The starting design was a 67-residue minibinder against a pectinesterase from Eubacteriales. All structures and outcomes described here were computed, and none was measured.

Target sequence: MITVDINNNGDFTSIQEAINSLKNTSKGVTIFIKNGVYKERVEILKDNVSLIGESRDGVIITESYYANEILEDGIKRGTFRSYTFMVNANNFHATNITFKNEAGFGKMVGQAVAVYAEGDKITFKNCAMYGHQDTLFTGPLPKAEREVGGFTGPTMDAERRIVHQLYDDCYIEGEVDFIFGSAVCYFNRCTLYALDRNEKINSYYTAPSTYEESKYGYVFNKCILTGNCPKHTVSLSRPWRIYAKAVFIDCEYSDQVIEEGFCDWNKPESHETVNYFEYNGHGPGFTPSKRAAFSKQLNNLEVQAYTKEKVLGPDFN

Starting design: FEDLSDEQIEALKLLIKLGKEKGLSDKDIISLLEVFVRRGLTDKDQAKALFKHMIDNYDNYDEDQYR

Co-folded model of the target and the binder:
């Protein structure tokens, strides 16, 4: 087993150096990362890689790249080159690791991605993800840019395919659209923490761009929706693209969640195309009688379509 | 964070002053200070350059940019 220790008591002192040493990963490769602060960008391009941290809070991968940063050629970095950690590969696992983008609030720096997850059969277990605007990108990208050049980055030309990701017992923190993208994701027992940015509409937990052909988008099972925002200032979701799917099952809602639950991003056509669903919510932010008309409270039969196995598919494990 | 140098402390004081003159909230000022420290900046000239850059972003912020 390859070991990384910033204190030079392992095979490598850098996570990226350990990843760069990998040759044939077809049978799976595990890298163990000892406690430490690893200030480096990490990119995983090979399938079947597993990262295991010594402890979630003790293994920290951090950078501060941000979208409005002006590069040496005078061009702004943009969202999709701002990540700290990228996996662009299939069958990836991470356990017991903290990922951070420390650039700051979007109003000051623009988008700043901590985790860029692109690929099928990706799992994060007992991980923490800290950022501000756009903390977790769940690729692939939408099929079309809103703005010419807006998707500049490592996967801009990648195939727009349906992929599946599991987030199990994770902590995810951010402000604007801090979980966004097109992947089918099952978030199980995660804590989503919305940061107060001192705005009337403070934060948005999610902004899916789910593909029209995809049966599923984001599913949050037994998650805690919390933060430090004033009452009724945080949206559960808004549609980055009009087929956005975000389903909340057995979730606990803090009082900072808006009564309508969901925002339409001034895209009234999305009322006919989104899947904004809830089942069996709890807490002061769960106000089913006050939810937006384009959302739906699922019944006991309908919710059976949203098991982990059905959402992620039979071959996920 | 590590201990800050006297030069860094004076630069941070300048950022606070500039932020207050601009009318930034305390939370926005704190965010600015955190960026300065995390980027490893050290002097008042770097503080002024950072402030100008961040205020341009602040004044022209578009949540949906690059998307």
């Amino acid at each position: 087993m390859i070991t990384v220790d910033i204190n030079n008591n392992g095979d490598f002192t850098s996570i990226q150096e350990a990843i760069n040493s990998l040759k044939n990963t077809s049978k799976g490769v595990t890298i163990f990362i000892k406690n430490g602060v690893y200030k480096e960008r990490v990119e995983i391009l090979k399938d079947n890689v597993s990262l295991i941290g010594e402890s979630r809070d003790g293994v920290i991968i951090t950078e501060s790249y941000y979208a409005n940063e002006i590069l040496e050629d005078g061009i702004k970095r943009g969202t999709f080159r701002s990540y700290t950690f990228m996996v662009n590969a299939n069958n990836f696992h991470a356990t017991n690791i903290t990922f951070k983008n420390e650039a700051g609030f979007g109003k000051m720096v623009g988008q700043a991605v901590a985790v860029y997850a692109e690929g099928d059969k990706i799992t994060f277990k007992n991980c923490a993800m800290y950022g501000h605007q756009d903390t977790l990108f769940t690729g692939p990208l939408p099929k079309a840019e809103r703005e010419v050049g807006g998707f500049t980055g490592p996967t801009m030309d990648a195939e727009r395919r349906i992929v599946h990701q599991l987030y199990d017992d994770c902590y995810i923190e951010g402000e604007v659209d801090f979980i966004f993208g097109s992947a089918v994701c099952y978030f199980n027992r995660c804590t989503l923490y919305a940061l107060d940015r001192n705005e009337k509409i403070n934060s948005y937990y999610t902004a899916p761009s789910t593909y029209e052909e995809s049966k599923y988008g984001y599913v949050f099972n037994k998650c805690i929706l919390t933060g430090n925002c004033p009452k009724h200032t945080v949206s559960l979701s808004r549609p980055w693209r009009i087929y956005a799917k975000a389903v909340f099952i057995d979730c606990e809602y803090s009082d900072q969640v808006i009564e309508e639950g969901f925002c339409d991003w001034n895209k009234p056509e999305s009322h006919e195309t989104v899947n904004y669903f809830e089942y069996n919510g709890h807490g002061p932010g769960f106000t089913p009688s006050k939810r937006a008309a384009f959302s739906k409270q699922l019944n006991n039969l309908e919710v059976q379509a949203y098991t982990k196995e059905k959402v992620l598919g039979p071959d996920f494990n | 964070f590590e201990d800050l140098s006297d030069e860094q402390i004076e630069a941070l004081k300048l950022l606070i002053k500039l932020g207050k003159e601009k009318g930034l909230s305390d939370k926005d000022i704190i965010s600015l200070l955190e960026v300065f420290v995390r980027r490893g900046l050290t002097d008042k000239d770097q503080a002024k350059a950072l402030f100008k850059h961040m205020i341009d972003n602040y004044d022209n912020y578009d949540e949906d940019q690059y998307r």

The binder sat against the target's loops. Its second helix reached target Y66, E102 and D196, while its third lay across N68 and K107 to V109. Its C-terminal loop ran past target R197 and R238 and ended beside D134 and D177.

## Variant 1: R38->L

Binder R38, in helix 2, rested on target E102 and hydrogen-bonded to its backbone. The R38->L variant seemed, in the model, to bind about as strongly as the starting design. Leucine still touched E102, and its backbone bonded to target K39, so the arginine's hydrogen bond appeared dispensable. R38 stayed.

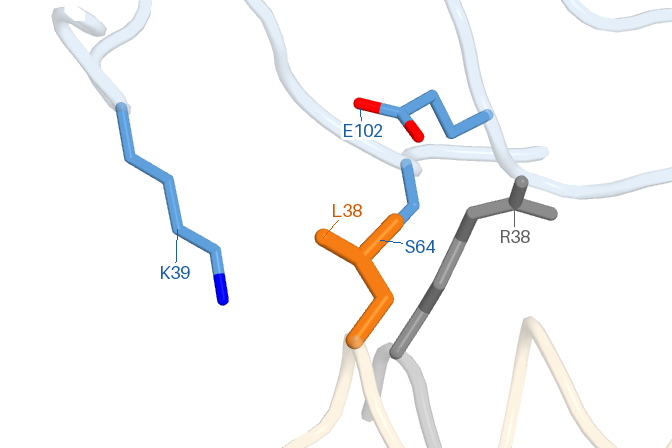
R38->L, with the old side chain in gray, the new one in orange and target K39, S64 and E102 in blue. Each close-up shows one of several predicted models, with close polar atoms joined by dashes; the text follows the consensus of the predictions, so the two can differ.

## Variant 2: L32->F

Binder L32, also in helix 2, had no consistent contact with the target. Following L32->F, predicted binding was essentially unchanged. Both the new ring and binder D28 met target M108, and binder Y66 gained packing, but these additions brought no evident benefit. L32 was retained.

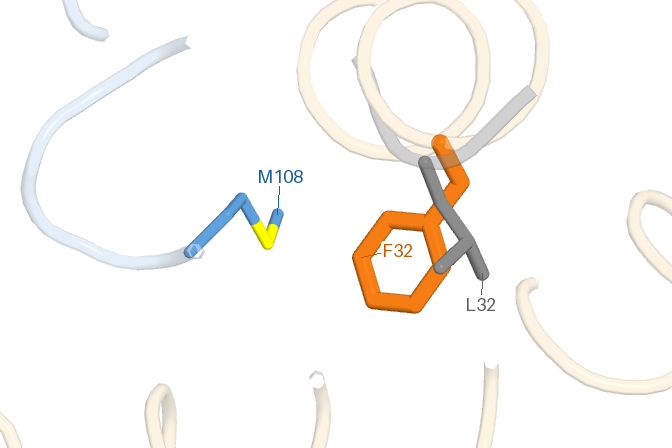
L32->F beside target M108.

## Variant 3: R38->Y

R38->Y put an aromatic ring in place of the arginine lying against target E102. This left predicted affinity about where it was. Tyrosine spread over target K39, T62 to S64 and E102, forming hydrogen bonds along the way. With arginine, leucine and tyrosine faring alike, the position looked tolerant, and R38 remained.

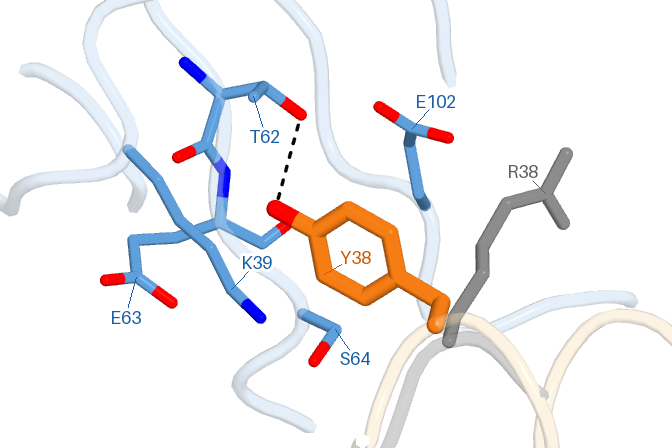
R38->Y with target K39, T62, E63, S64 and E102.

## Variant 4: K27->R/R67->K

Binder K27, in helix 2, formed a salt bridge with target D196 and bonded to its backbone. The terminal R67 paired with target D134 and D177 amid F180, W240 and W265. In the predictions, K27->R/R67->K outperformed the start and became the best design so far.

R27 kept the backbone bond but traded the salt bridge for contact with target F105, while K67 preserved the arginine's partners. Elsewhere, binder Y66 gained packing against target T79 and G150, and binder Y58 and Y66 lost backbone hydrogen bonds. This comparison alone could not assign credit to either mutation.

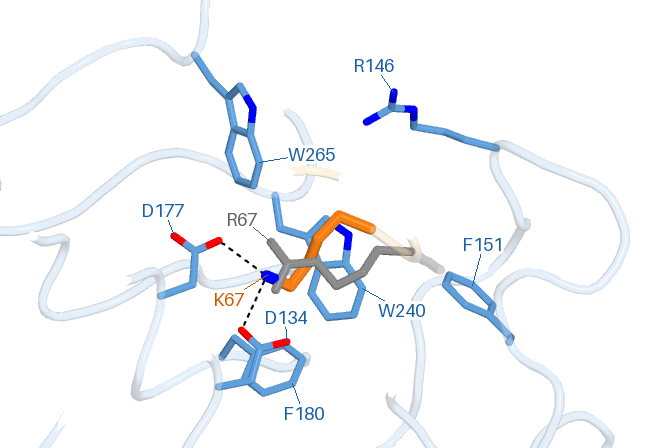
R67->K among target D134, R146, F151, D177, F180, W240 and W265.

## Variant 5: K67->Y

K67->Y replaced the binder's terminal lysine, which bridged target D134 and D177. The variant was predicted to bind less strongly than the best design so far. Tyrosine hydrogen-bonded to D134 and still touched F180 and W240, but its salt bridges were gone, as was the one between binder E63 and target R238. This acidic site probably preferred a positive charge, and K67 stayed.

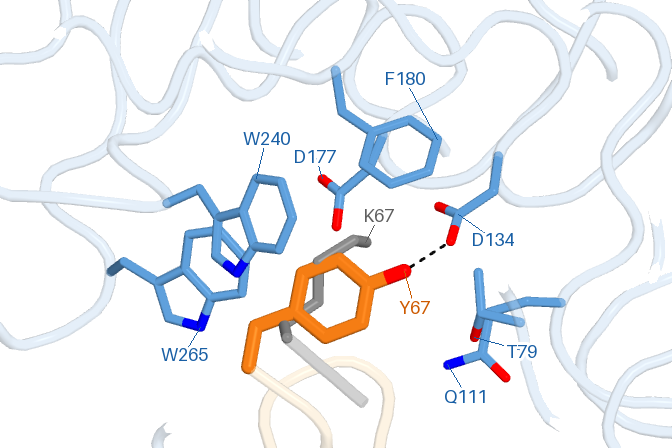
K67->Y with target D134, D177, F180, W240 and W265 among the residues drawn.

## Variant 6: E63->S

Binder E63, in the terminal loop, formed salt bridges with target R197 and R238, and its backbone bonded to Q133. Following E63->S, modelled binding was severely impaired, and the mutation was dropped. The binder could not be placed reliably, leaving its new contacts unknown. A short, neutral serine presumably could not satisfy the target's arginines.

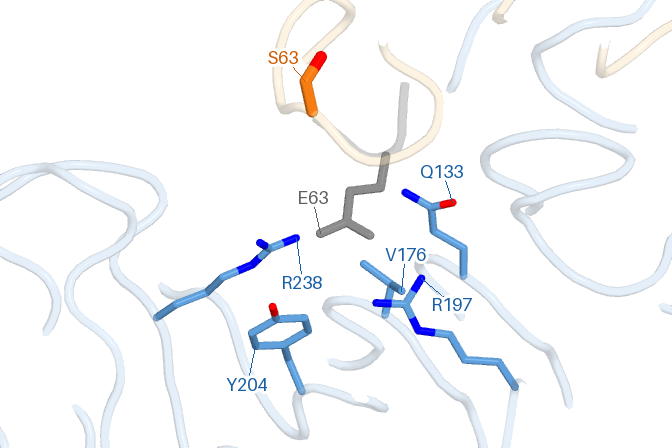
E63->S near target Q133, V176, R197, Y204 and R238.

## Variant 7: Y66->L

Binder Y66, in the same loop, lay against target A67, G78, T79 and G150. Y66->L sharply lowered predicted affinity and was not kept. No trustworthy arrangement of the complex emerged. One plausible reading is that a flat ring suited this glycine-rich surface better than a shorter, branched side chain.

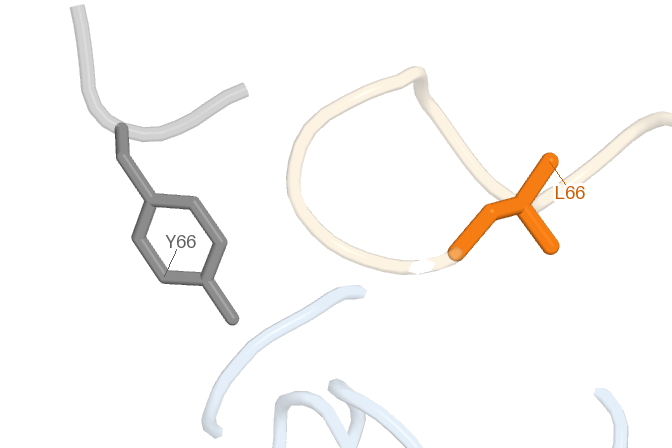
Y66->L, with the old binder laid onto the new pose and no target residue close enough to draw.

## Variant 8: R27->K

R27->K restored lysine where the binder's arginine touched target F105 and the D196 backbone. In computed standing, it roughly matched the best design so far. Lysine recovered the D196 salt bridge in place of those contacts. Since this variant differed from the start only by R67->K, that mutation probably accounted for the gain in variant 4. R27 was carried forward.

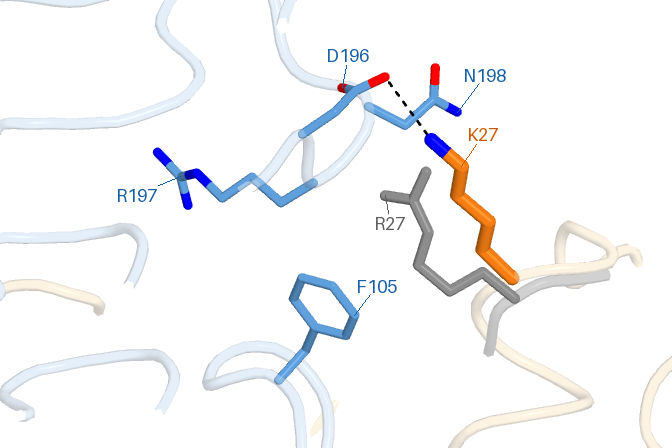
R27->K beside target F105, D196, R197 and N198.

## Variant 9: N57->V

Binder N57, in helix 3, leaned on target N68. The N57->V variant appeared in the model to bind about as well as the best design so far. Valine kept N68 and added nonpolar contact with target M108 and V109, perhaps too little to matter. It was not adopted.

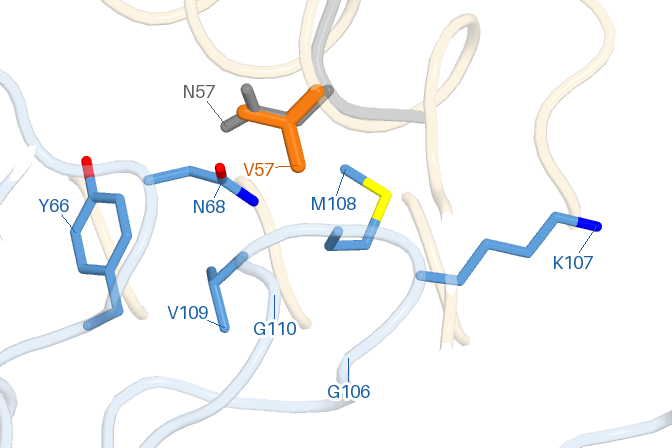
N57->V with target Y66, N68 and G106 to G110.

## Variant 10: Y58->R

Binder Y58, in helix 3, rested against target K107 and M108. After Y58->R, the complex showed weaker predicted binding, so tyrosine stayed. The pose was too uncertain to interpret, but arginine may have sacrificed ring packing while bringing a positive charge close to K107.

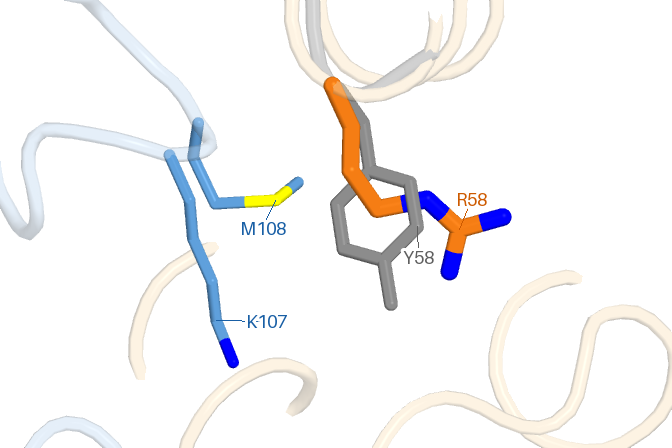
Y58->R beside target K107 and M108.

## Variant 11: R39->K

Binder R39, in helix 2, hydrogen-bonded to target Y66. R39->K raised predicted affinity and joined the best design so far. Lysine instead formed a salt bridge with target E69. That charge pair probably outweighed losing both the hydrogen bond and the contact between binder M54 and target V109.

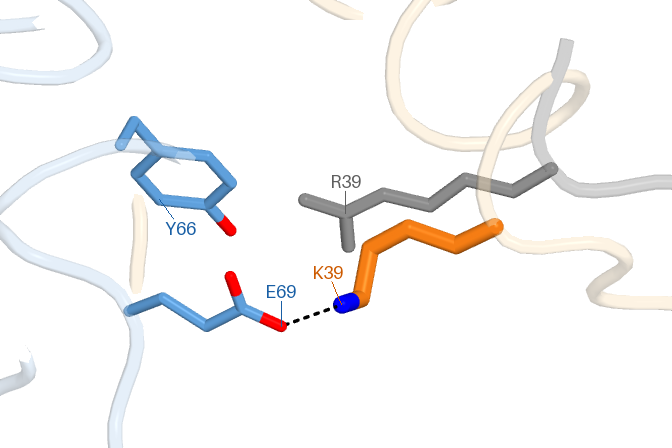
R39->K with target Y66 and E69.

## Variant 12: E63->D

E63->D shortened the binder's acidic side chain that paired with target R197 and R238. The prediction put it about level with the best design so far. Aspartate kept the R197 salt bridge, touched V176 and bonded to R238 through its own backbone, while neighbouring loop contacts shifted. Set beside the serine result, this suggested that charge mattered more than length. E63 was retained.

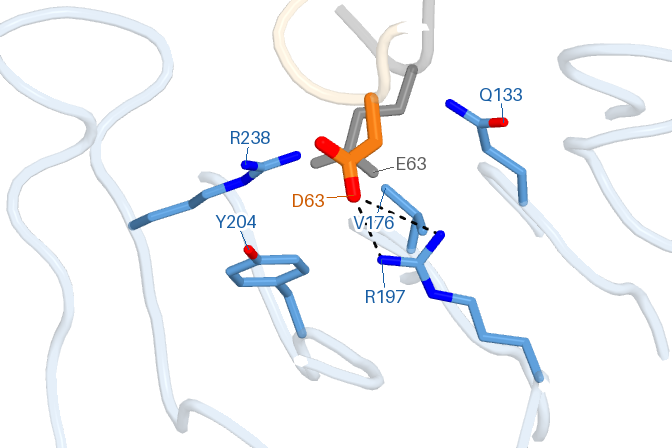
E63->D near target Q133, V176, R197, Y204 and R238.

## Variant 13: S31->Q

Binder S31, in helix 2, only grazed target A103, G104 and M108. The S31->Q variant was predicted to bind more strongly than the best design so far, and replaced it. Glutamine hydrogen-bonded to the backbone of target A103 and F105 and settled against G104, F105 and M108. Its longer side chain apparently spanned a gap that serine had left open.

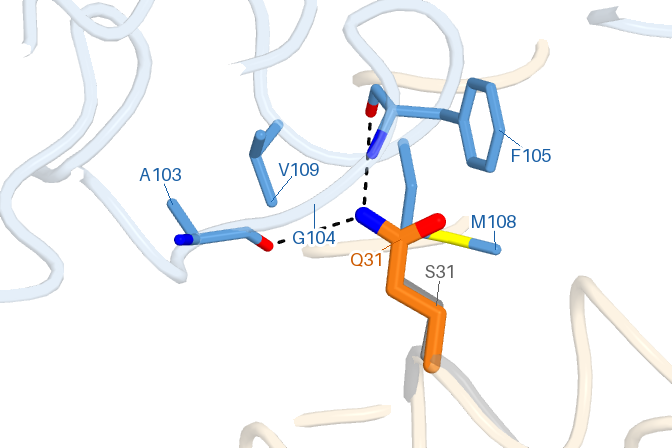
S31->Q with target A103, G104, F105, M108 and V109.

## Variant 14: N57->F

N57->F placed a ring where the binder's asparagine met target N68. Following this mutation, modelled binding improved, and it was kept. Phenylalanine covered target N68 and K107 to G110, while binder H53 gained hydrogen bonds to N68 and binder M54 regained V109. Valine had made little difference here, albeit in an earlier background, so the ring's breadth probably mattered beyond its nonpolar character.

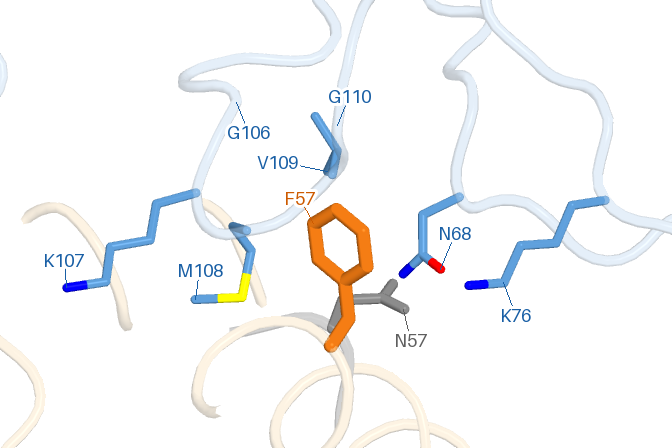
N57->F with target N68, K76 and G106 to G110.

## The resulting design

The best design overall carried K27->R/S31->Q/R39->K/N57->F/R67->K. It ranked far above the start, and its interface was predicted with confidence.

Final sequence: FEDLSDEQIEALKLLIKLGKEKGLSDRDIIQLLEVFVRKGLTDKDQAKALFKHMIDFYDNYDEDQYK

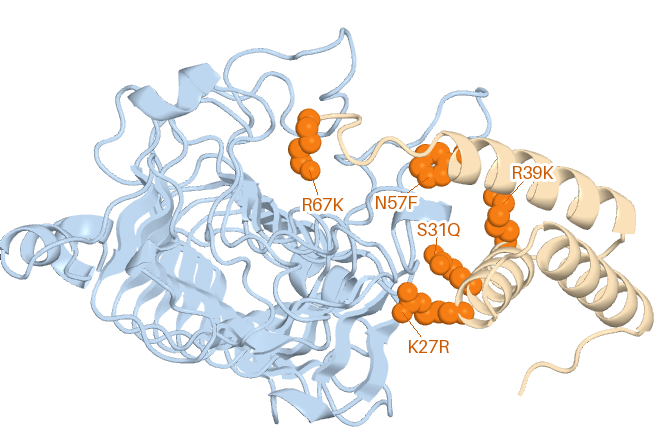
The whole final complex, with the target in pale blue, the binder in pale orange and the side chains that differ from the start as orange spheres.

## What this target wants from a binder

In the binder's terminal loop, the predictions favored an acid at position 63 facing target R197 and R238, tyrosine at 66 against G78, T79 and G150, and a positive residue at 67, probably best as lysine, beside D134 and D177.

On the helices, they favored glutamine at 31 to reach the target backbone at A103 and F105, lysine at 39 to pair with E69, and aromatic rings at 57 and 58 over the loop around M108. Binder positions 27, 32 and 38 tolerated the alternatives tried, and extra contacts there did not improve predicted binding.

The changes to avoid, by these predictions, were removing the charge at binder position 63 or 67, and replacing the tyrosine at 66 with leucine or the one at 58 with arginine.